# An antibody Fv against a DUF3221 protein

The target is a DUF3221 domain-containing protein from Ignatzschineria, possibly represented here by a single domain. Its site combines several strands with loops bearing acidic, basic and nonpolar residues.

Target sequence: MKKLMLIGSTLLLLAGCATGLEDGLGSYSGKGKVVSIVMNEEGNSEIDVETADKKHIPVIVSGEATVYPGQEVSIKRNSRGFGSVTAL

Starting Fv: VH: QVQLQQSGPRLVRPSQTLSLTCAISGDSVTKSSVFWSWIRQSPSRGLEWLGRTRYLSSWFNYYAVSVKSRITVNPDTSRNQFTLQLNSVTPEDTALYYCARSSNPSEDDDYLDYWGQGTLVTVSS VL: QSALTQPASVSGSPGQSITISCTGTSSEVEDLGSVSWYQQHPDKAPKVLLYDVSKRPSGVSSRFSGSKSGNTASLTISGLQAEDQADYHCSSVTDSGNLVFGGGTKLTVL

In silico complex, binder last:
């Protein structure tokens, strides 16, 4: 029943910034593989995508995610982190 | 019901580090849909955004070009607060400092919806 | 040197409408996307009036309206009242995710 688009918040915790703070991300378009998905309190999905060069690009999409962890995707995000994540 | 309470010294000597703290109640510093910002205001320069931090899978910082070499904004999840550190201050850093929350409830929104009370910091010998 | 340019001052009489402009002046803001407007009375923190060009948060009077044309956003205050005498600031976000403010506009009400 409960849609399985939500992966538990434990997957979100792999962003362990041991020391620090990353430079802020602006607008971005590119490809990658979905690492984790968490639905937030506003009802949107926070999707972490890992690029081929091991960068993590987080994207907030409206509503439930239509992609799954491990899936190859194309992403497009604005400077505030909102955008789209689309299966390839 | 979100409240931002600032604390920190009001007098700092030139070349030292200015440190201010913004304690958050009614919200979490790790809320991913918002940014946590520091802004300052002086009579001659108006409002000047200094930097912000946000948590989305990891912590990301954004800094104004004018202060990028001297500024750090640090979240503290255990105390639910975030701090400003501005190194090597000069009298031109004298200003009224504010912390604020940027709400972004949708992809088209981005505004400062809650502000701290303000801290007037004077940099002088 | 603000990335956003506002007039330093504007004035009006009670009951009039006035408009304050905000223009992107650098390549970082060449497409003035989401614009916010803040009102600031003396000795108080700024308070948001408009976001995303023209949207009003709950509790903000409909006398405040916003628009954008090209790289210039405008705040219009209709039915000017004495309590509208304040400083007004515009703000936007760059493509790199940085927030910027205009230089501010002082509104004087006769």
């Amino acid at each position: 029943m409960k849609k399985l688009m939500l992966i538990g918040s434990t997957l979100l915790l792999l962003a362990g910034c041991a020391t620090g703070l990353e430079d802020g991300l602006g607008s971005y378009s590119g490809k990658g593989k979905v690492v984790s998905i968490v639905m937030n309190e506003e009802g949107n999905s926070e999707i972490d995508v890992e690029t081929a060069d091991k960068k993590h690009i987080p994207v907030i999409v409206s509503g439930e995610a239509t992609v799954y962890p491990g899936q190859e995707v194309s992403i497009k995000r604005n400077s505030r982190g909102f955008g789209s994540v689309t299966a390839l | 019901q979100v409240q931002l309470q600032q604390s920190g010294p009001r007098l700092v000597r030139p070349s030292q580090t200015l440190s201010l703290t913004c304690a958050i109640s009614g919200d979490s510093v790790t809320k991913s849909s918002v940014f946590w910002s520091w802004i300052r205001q002086s009579p001659s320069r108006g409002l000047e955004w200094l930097g912000r931090t946000r948590y989305l899978s990891s912590w990301f910082n954004y800094y104004a070009v004018s202060v990028k070499s001297r500024i750090t904004v640090n979240p503290d999840t255990s105390r639910n607060q975030f701090t400003l550190q501005l190194n090597s201050v000069t009298p031109e850093d004298t200003a009224l400092y504010y912390c604020a929350r940027s709400s972004n409830p949708s992809e088209d929104d981005d505004y400062l919806d809650y502000w701290g009370q303000g801290t007037l910091v004077t940099v002088s010998s | 040197q603000s990335a956003l340019t506002q007039p330093a001052s504007v004035s009006g009489s009670p009951g009039q409408s006035i408009t304050i402009s905000c223009t992107g002046t650098s390549s970082e803001v060449e497409d003035l996307g989401s614009v916010s407007w803040y009102q600031q009375h003396p000795d108080k923190a700024p308070k948001v009036l408009l976001y995303d060009v023209s949207k009003r948060p709950s509790g903000v009077s409909s006398r405040f309206s916003g628009s954008k044309s090209g790289n210039t956003a405008s705040l219009t205050i209709s039915g000017l009242q004495a309590e509208d005498q304040a400083d007004y600031h515009c703000s936007s976000v760059t493509d790199s995710g940085n927030l910027v403010f205009g230089g501010g506009t002082k509104l004087t009400v006769l």

Numbering is sequential along each chain and follows no antibody scheme. All structures and binding effects are computed, and would need confirming by experiment. Each mutant is made from and compared with the working design, the highest ranked so far.

## CDR-L3 and CDR-H2

Light Asp95Thr replaces a residue whose backbone hydrogen-bonds to that of target Ser27. The mutant is predicted to be less able to bind, and is set aside. It has no reliable pose, and since threonine could offer the same backbone bond, that contact does not explain the decline.

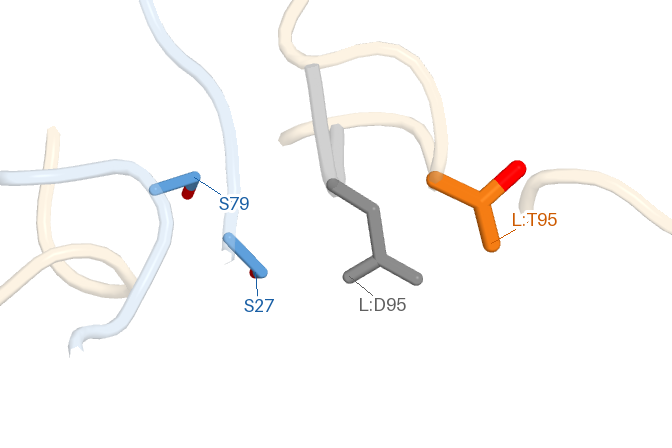
Light Asp95Thr is overlaid on the earlier pose near target Ser27 and Ser79, with the old side chain gray, the new one orange and target residues blue. The close-ups each come from a single predicted structure, whose polar contacts are dashed; the text counts only contacts that most of the models share.

Heavy Ser57Arg enlarges a residue that only grazes target Pro58. Modelled binding worsens, so serine stays. The mutant cannot be placed with confidence, although a long, charged side chain may be hard to accommodate here.

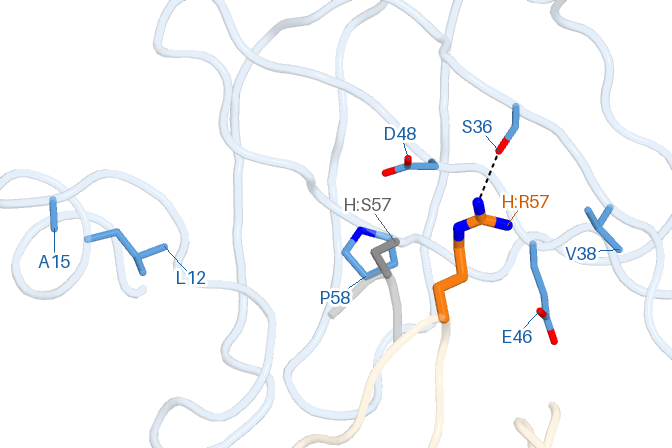
Heavy Ser57Arg is shown with target Glu46, Asp48 and Pro58.

Heavy Trp59Tyr alters a residue that rests on target Leu21 and pairs its backbone with target Glu22. Predicted affinity declines from the working design, which keeps tryptophan. The new geometry is uncertain, but the smaller ring may cover the leucine less well.

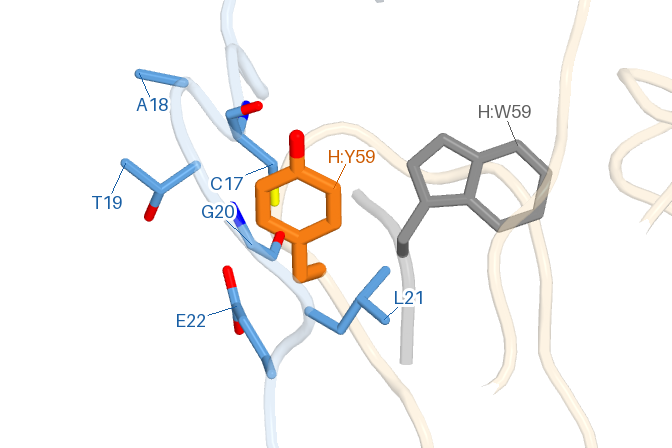
Heavy Trp59Tyr is overlaid near target Leu21 and Glu22.

## CDR-H3, CDR-H1 and their surroundings

Heavy Glu107Trp changes a residue that lies against target Phe82 and forms backbone hydrogen bonds to target Asn78 and Arg80. The mutation is computed to be unfavorable for binding, and this mutant is dropped. No dependable pose is available to explain why.

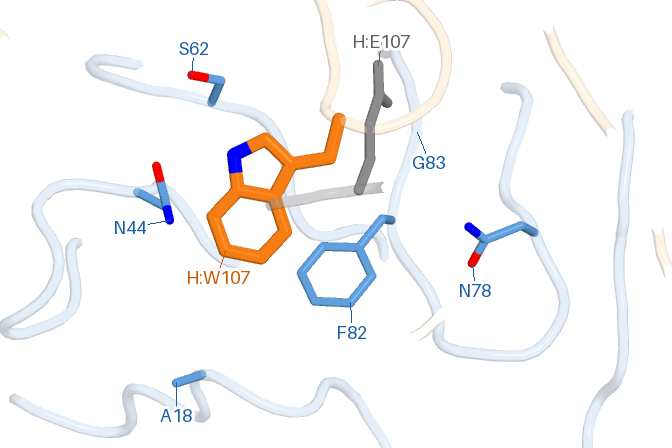
Heavy Glu107Trp is shown with target Asn78, Phe82 and Gly83.

The next mutant combines heavy Lys31Arg, Phe60Tyr and Glu107Trp. Heavy Lys31 forms a salt bridge with target Glu42, while heavy Phe60 contacts target Glu22, Gly24, Leu25 and Pro58. In the model, the combination appears better at binding, and it becomes the working design.

The pose shifts, with the arginine keeping the salt bridge and the tyrosine lying on target Gly24 and Leu25. The tryptophan retains the backbone bonds and spreads over target Asn44, Ile60, Val61, Ser62 and Phe82. Target Ser79 gains hydrogen bonds from heavy Tyr62 and light Asp95 and Gly97. Because Glu107Trp alone ranks lower, any benefit from it probably depends on its companions, and no single mutation can be credited.

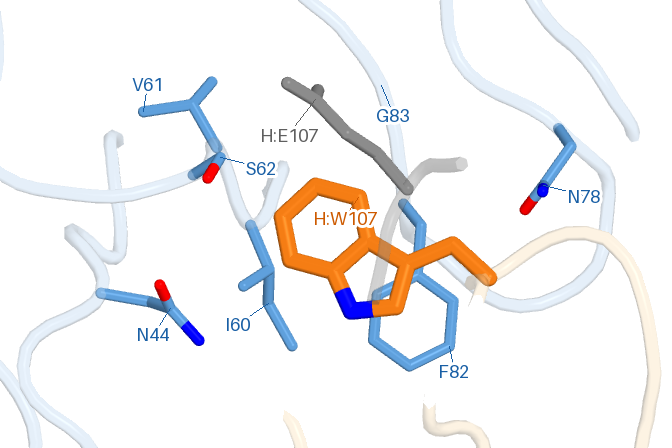
Heavy Glu107Trp in the triple mutant is shown with target Asn44, Ile60 and Phe82.

Heavy Ser33Arg removes a hydroxyl from a residue hydrogen-bonded to target Glu42. The mutant is expected to be far less able to bind, and is discarded. Its pose is unresolved, but arginine may be too bulky despite its complementary charge.

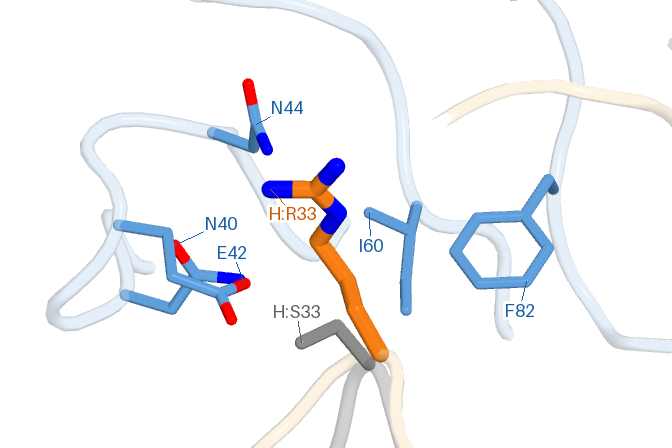
Heavy Ser33Arg is overlaid near target Asn40, Glu42 and Asn44.

Heavy Ser33Asp puts a short acidic residue in place of the same partner of target Glu42. Computed binding worsens greatly, and serine remains. No trustworthy pose emerges, though charge repulsion is plausible. With both charges disfavored, the position seems to need a small, neutral side chain.

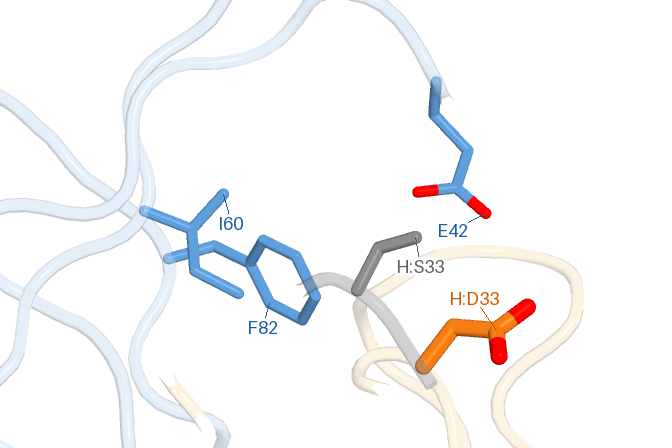
Heavy Ser33Asp is shown with target Glu42, Ile60 and Phe82.

## CDR-H2 and neighboring loops

Heavy Ser57Gly and Tyr60Asn come with light Gly97Ser. The original residues respectively brush target Pro58, cover target Gly24 and Leu25, and make a backbone bond to target Ser79. Predicted affinity falls below that of the working design, which is retained. In a shifted pose, light Ser97 still bonds to target Ser79, but heavy Asn60 scarcely reaches the target and heavy Asn61 loses its backbone pairing with target Gly24. Lost aromatic packing may contribute, although it is not isolated here.

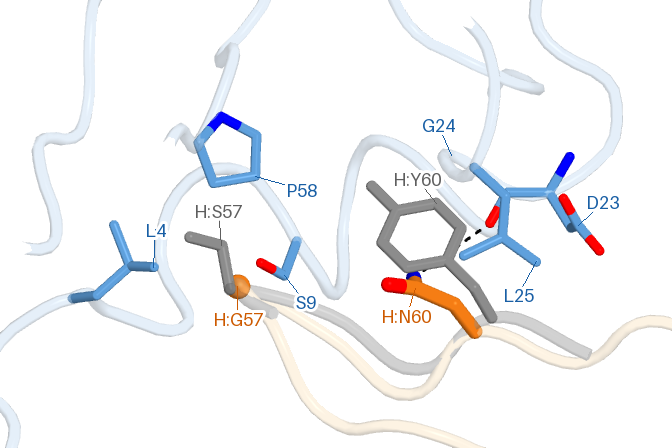
Heavy Tyr60Asn and Ser57Gly are shown with target Gly24, Leu25 and Pro58, the old binder overlaid on the new pose.

Heavy Asn61Val changes the residue whose backbone pairs with target Gly24. The mutation is predicted to be roughly neutral for binding and is not carried forward. Valine keeps that pairing, adds another with target Glu22 and touches target Leu21, while heavy Trp107 exchanges target Asn44 for Gly83. Added contacts evidently need not raise a design's rank.

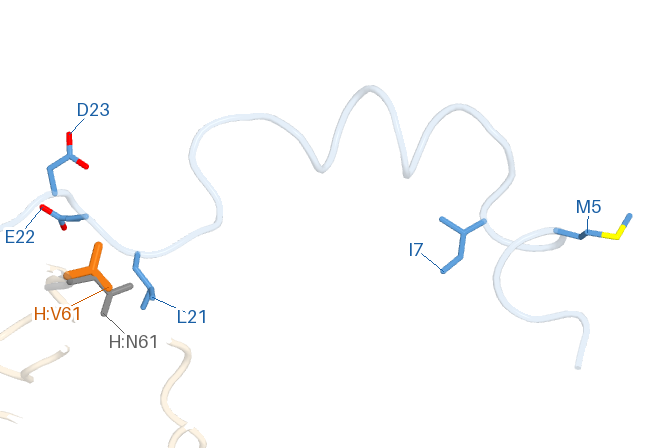
Heavy Asn61Val is shown with target Leu21, Glu22 and Asp23.

Heavy Leu56Ile and Trp59Tyr are combined with light Asn98Tyr. The leucine sits against target Glu46, Pro58 and Ile60, whereas the other two residues have no persistent contact in the working design. In the model, this mutant appears much worse at binding, and it is dropped. Its placement is uncertain. Isoleucine branches nearer the backbone and may fit the patch poorly, but the three effects cannot be separated.

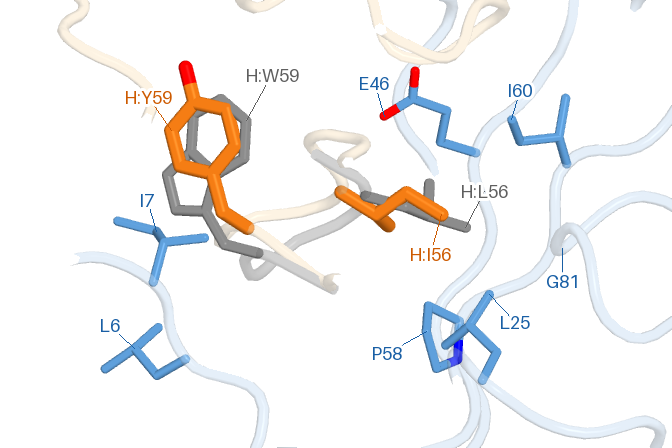
Heavy Leu56Ile and Trp59Tyr are overlaid with target Glu46, Pro58 and Ile60.

Heavy Arg52Ala and Asn104Met accompany light Asp95Ser. The arginine lies near the like-charged target Arg80, the asparagine bonds to that residue and contacts target Phe82, and the aspartate's backbone bonds to target Ser79. Modelled binding worsens, and none is kept. The like-charge pairing disappears and methionine rests on target Arg80 and Phe82, but the pose shifts. Light Ser95 only skims target Ser79, and heavy Trp107 leaves target Asn44, Val61 and Ser62. These losses may together outweigh the gains.

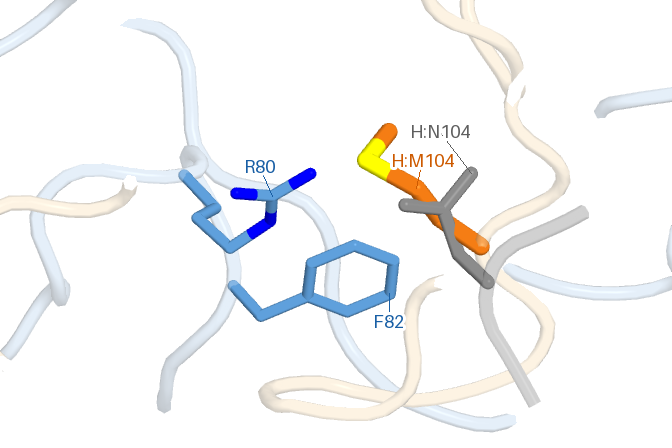
Heavy Asn104Met is shown with target Arg80 and Phe82.

Heavy Tyr60Leu replaces the ring lying over target Gly24 and Leu25. Predicted affinity drops steeply, so tyrosine stays. No pose is well supported, but a flat ring probably suits the exposed backbone of a glycine better than a branched side chain does.

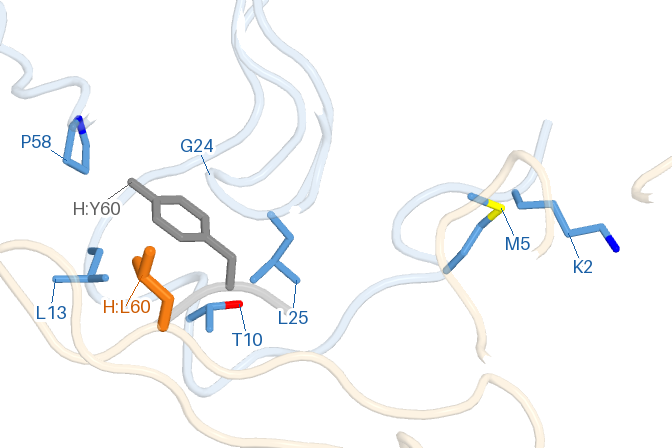
Heavy Tyr60Leu is shown with target Gly24, Leu25 and Pro58.

## CDR-H3 and the target's charged loops

Heavy Ser103Tyr alters a residue with no lasting target contact. The mutant is expected to be better able to bind, and becomes the working design. Tyrosine both hydrogen-bonds to and lies against target Glu42. As the pose shifts, heavy Ser33 also packs against that glutamate and the backbone of heavy Pro105 bonds to target Asn44. This closer fit probably compensates for heavy Trp107 withdrawing from target Asn44, Val61 and Ser62.

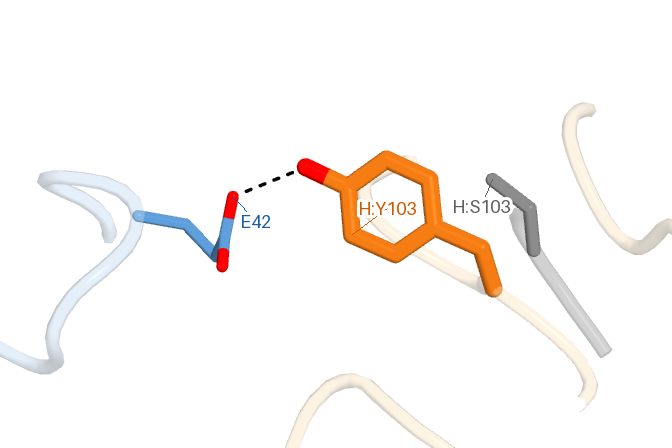
Heavy Ser103Tyr is shown with target Glu42.

Heavy Asn104Val replaces a residue now in only marginal contact with target Arg80. The mutation is computed to be favorable for binding and is carried forward. Valine settles against target Phe82, although heavy Asp110 loses its packing against target Arg80. A compact nonpolar group likely suits the phenyl ring better than a poorly engaged amide.

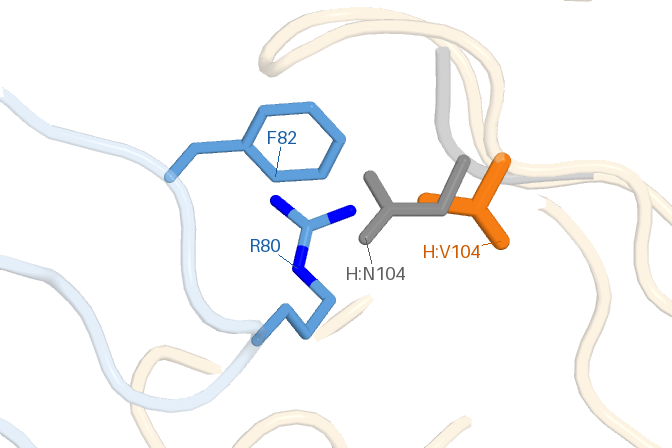
Heavy Asn104Val is shown with target Arg80 and Phe82.

Heavy Asn61Arg changes the backbone partner of target Gly24. In the model, the Fv appears worse at binding, so asparagine remains. Arginine keeps the pairing, adds one with target Glu22 and forms a salt bridge with target Asp23. These contacts do not account for the decline.

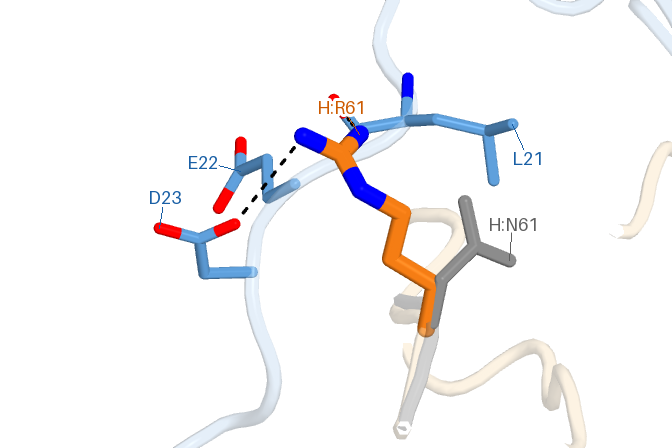
Heavy Asn61Arg is shown with target Glu22 and Asp23, the old binder overlaid on the new pose.

Heavy Phe35Tyr, Asn61Ser and Tyr103Arg alter residues that engage target Arg80, Gly24 and Glu42, respectively. The mutant is predicted to be far less able to bind, and is set aside. It has no reliable pose. Losing the ring beside target Glu42 may matter, but either other mutation could be responsible.

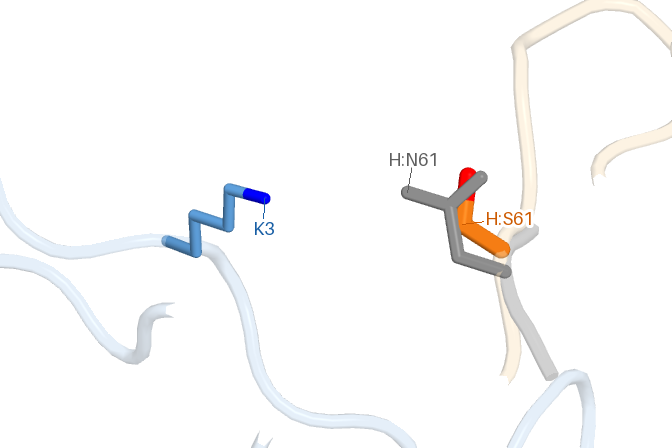
Heavy Asn61Ser is overlaid on the earlier pose with target Lys3.

## The interface as a whole

The best design carries heavy Lys31Arg, Phe60Tyr, Ser103Tyr, Asn104Val and Glu107Trp. It ranks far above the start, and its interface is predicted with confidence.

Final Fv: VH: QVQLQQSGPRLVRPSQTLSLTCAISGDSVTRSSVFWSWIRQSPSRGLEWLGRTRYLSSWYNYYAVSVKSRITVNPDTSRNQFTLQLNSVTPEDTALYYCARSYVPSWDDDYLDYWGQGTLVTVSS VL: QSALTQPASVSGSPGQSITISCTGTSSEVEDLGSVSWYQQHPDKAPKVLLYDVSKRPSGVSSRFSGSKSGNTASLTISGLQAEDQADYHCSSVTDSGNLVFGGGTKLTVL

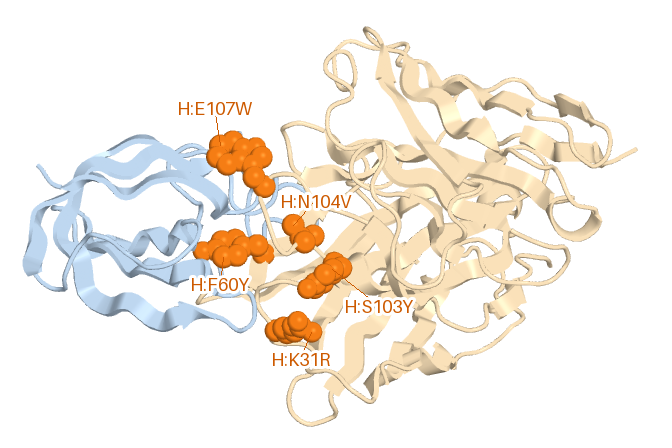
The whole complex shows the target in pale blue, the Fv in pale orange and side chains differing from the start as orange spheres.

The predictions favor an interface carried mainly by the heavy chain. Around target Glu42, they favor a positive residue at heavy 31, a small serine at heavy 33 and a tyrosine at heavy 103 that both packs and hydrogen-bonds. Target Phe82 suits a compact nonpolar residue at heavy 104, while tryptophan at heavy 107 is supported only alongside heavy Arg31 and Tyr60. Target Arg80 is met by the ring of heavy Phe35 and a salt bridge from heavy Asp110, and target Ser79 by the CDR-L3 backbone.

At target Gly24 and Leu25, the predictions favor an aromatic ring at heavy 60 and backbone pairing at heavy 61, where asparagine and valine rank alike. Heavy Leu56 covers the nearby strand residues. The predictions disfavor arginine or aspartate at heavy 33, leucine at heavy 60, and arginine at heavy 57 or 61, even when the last of these adds a salt bridge.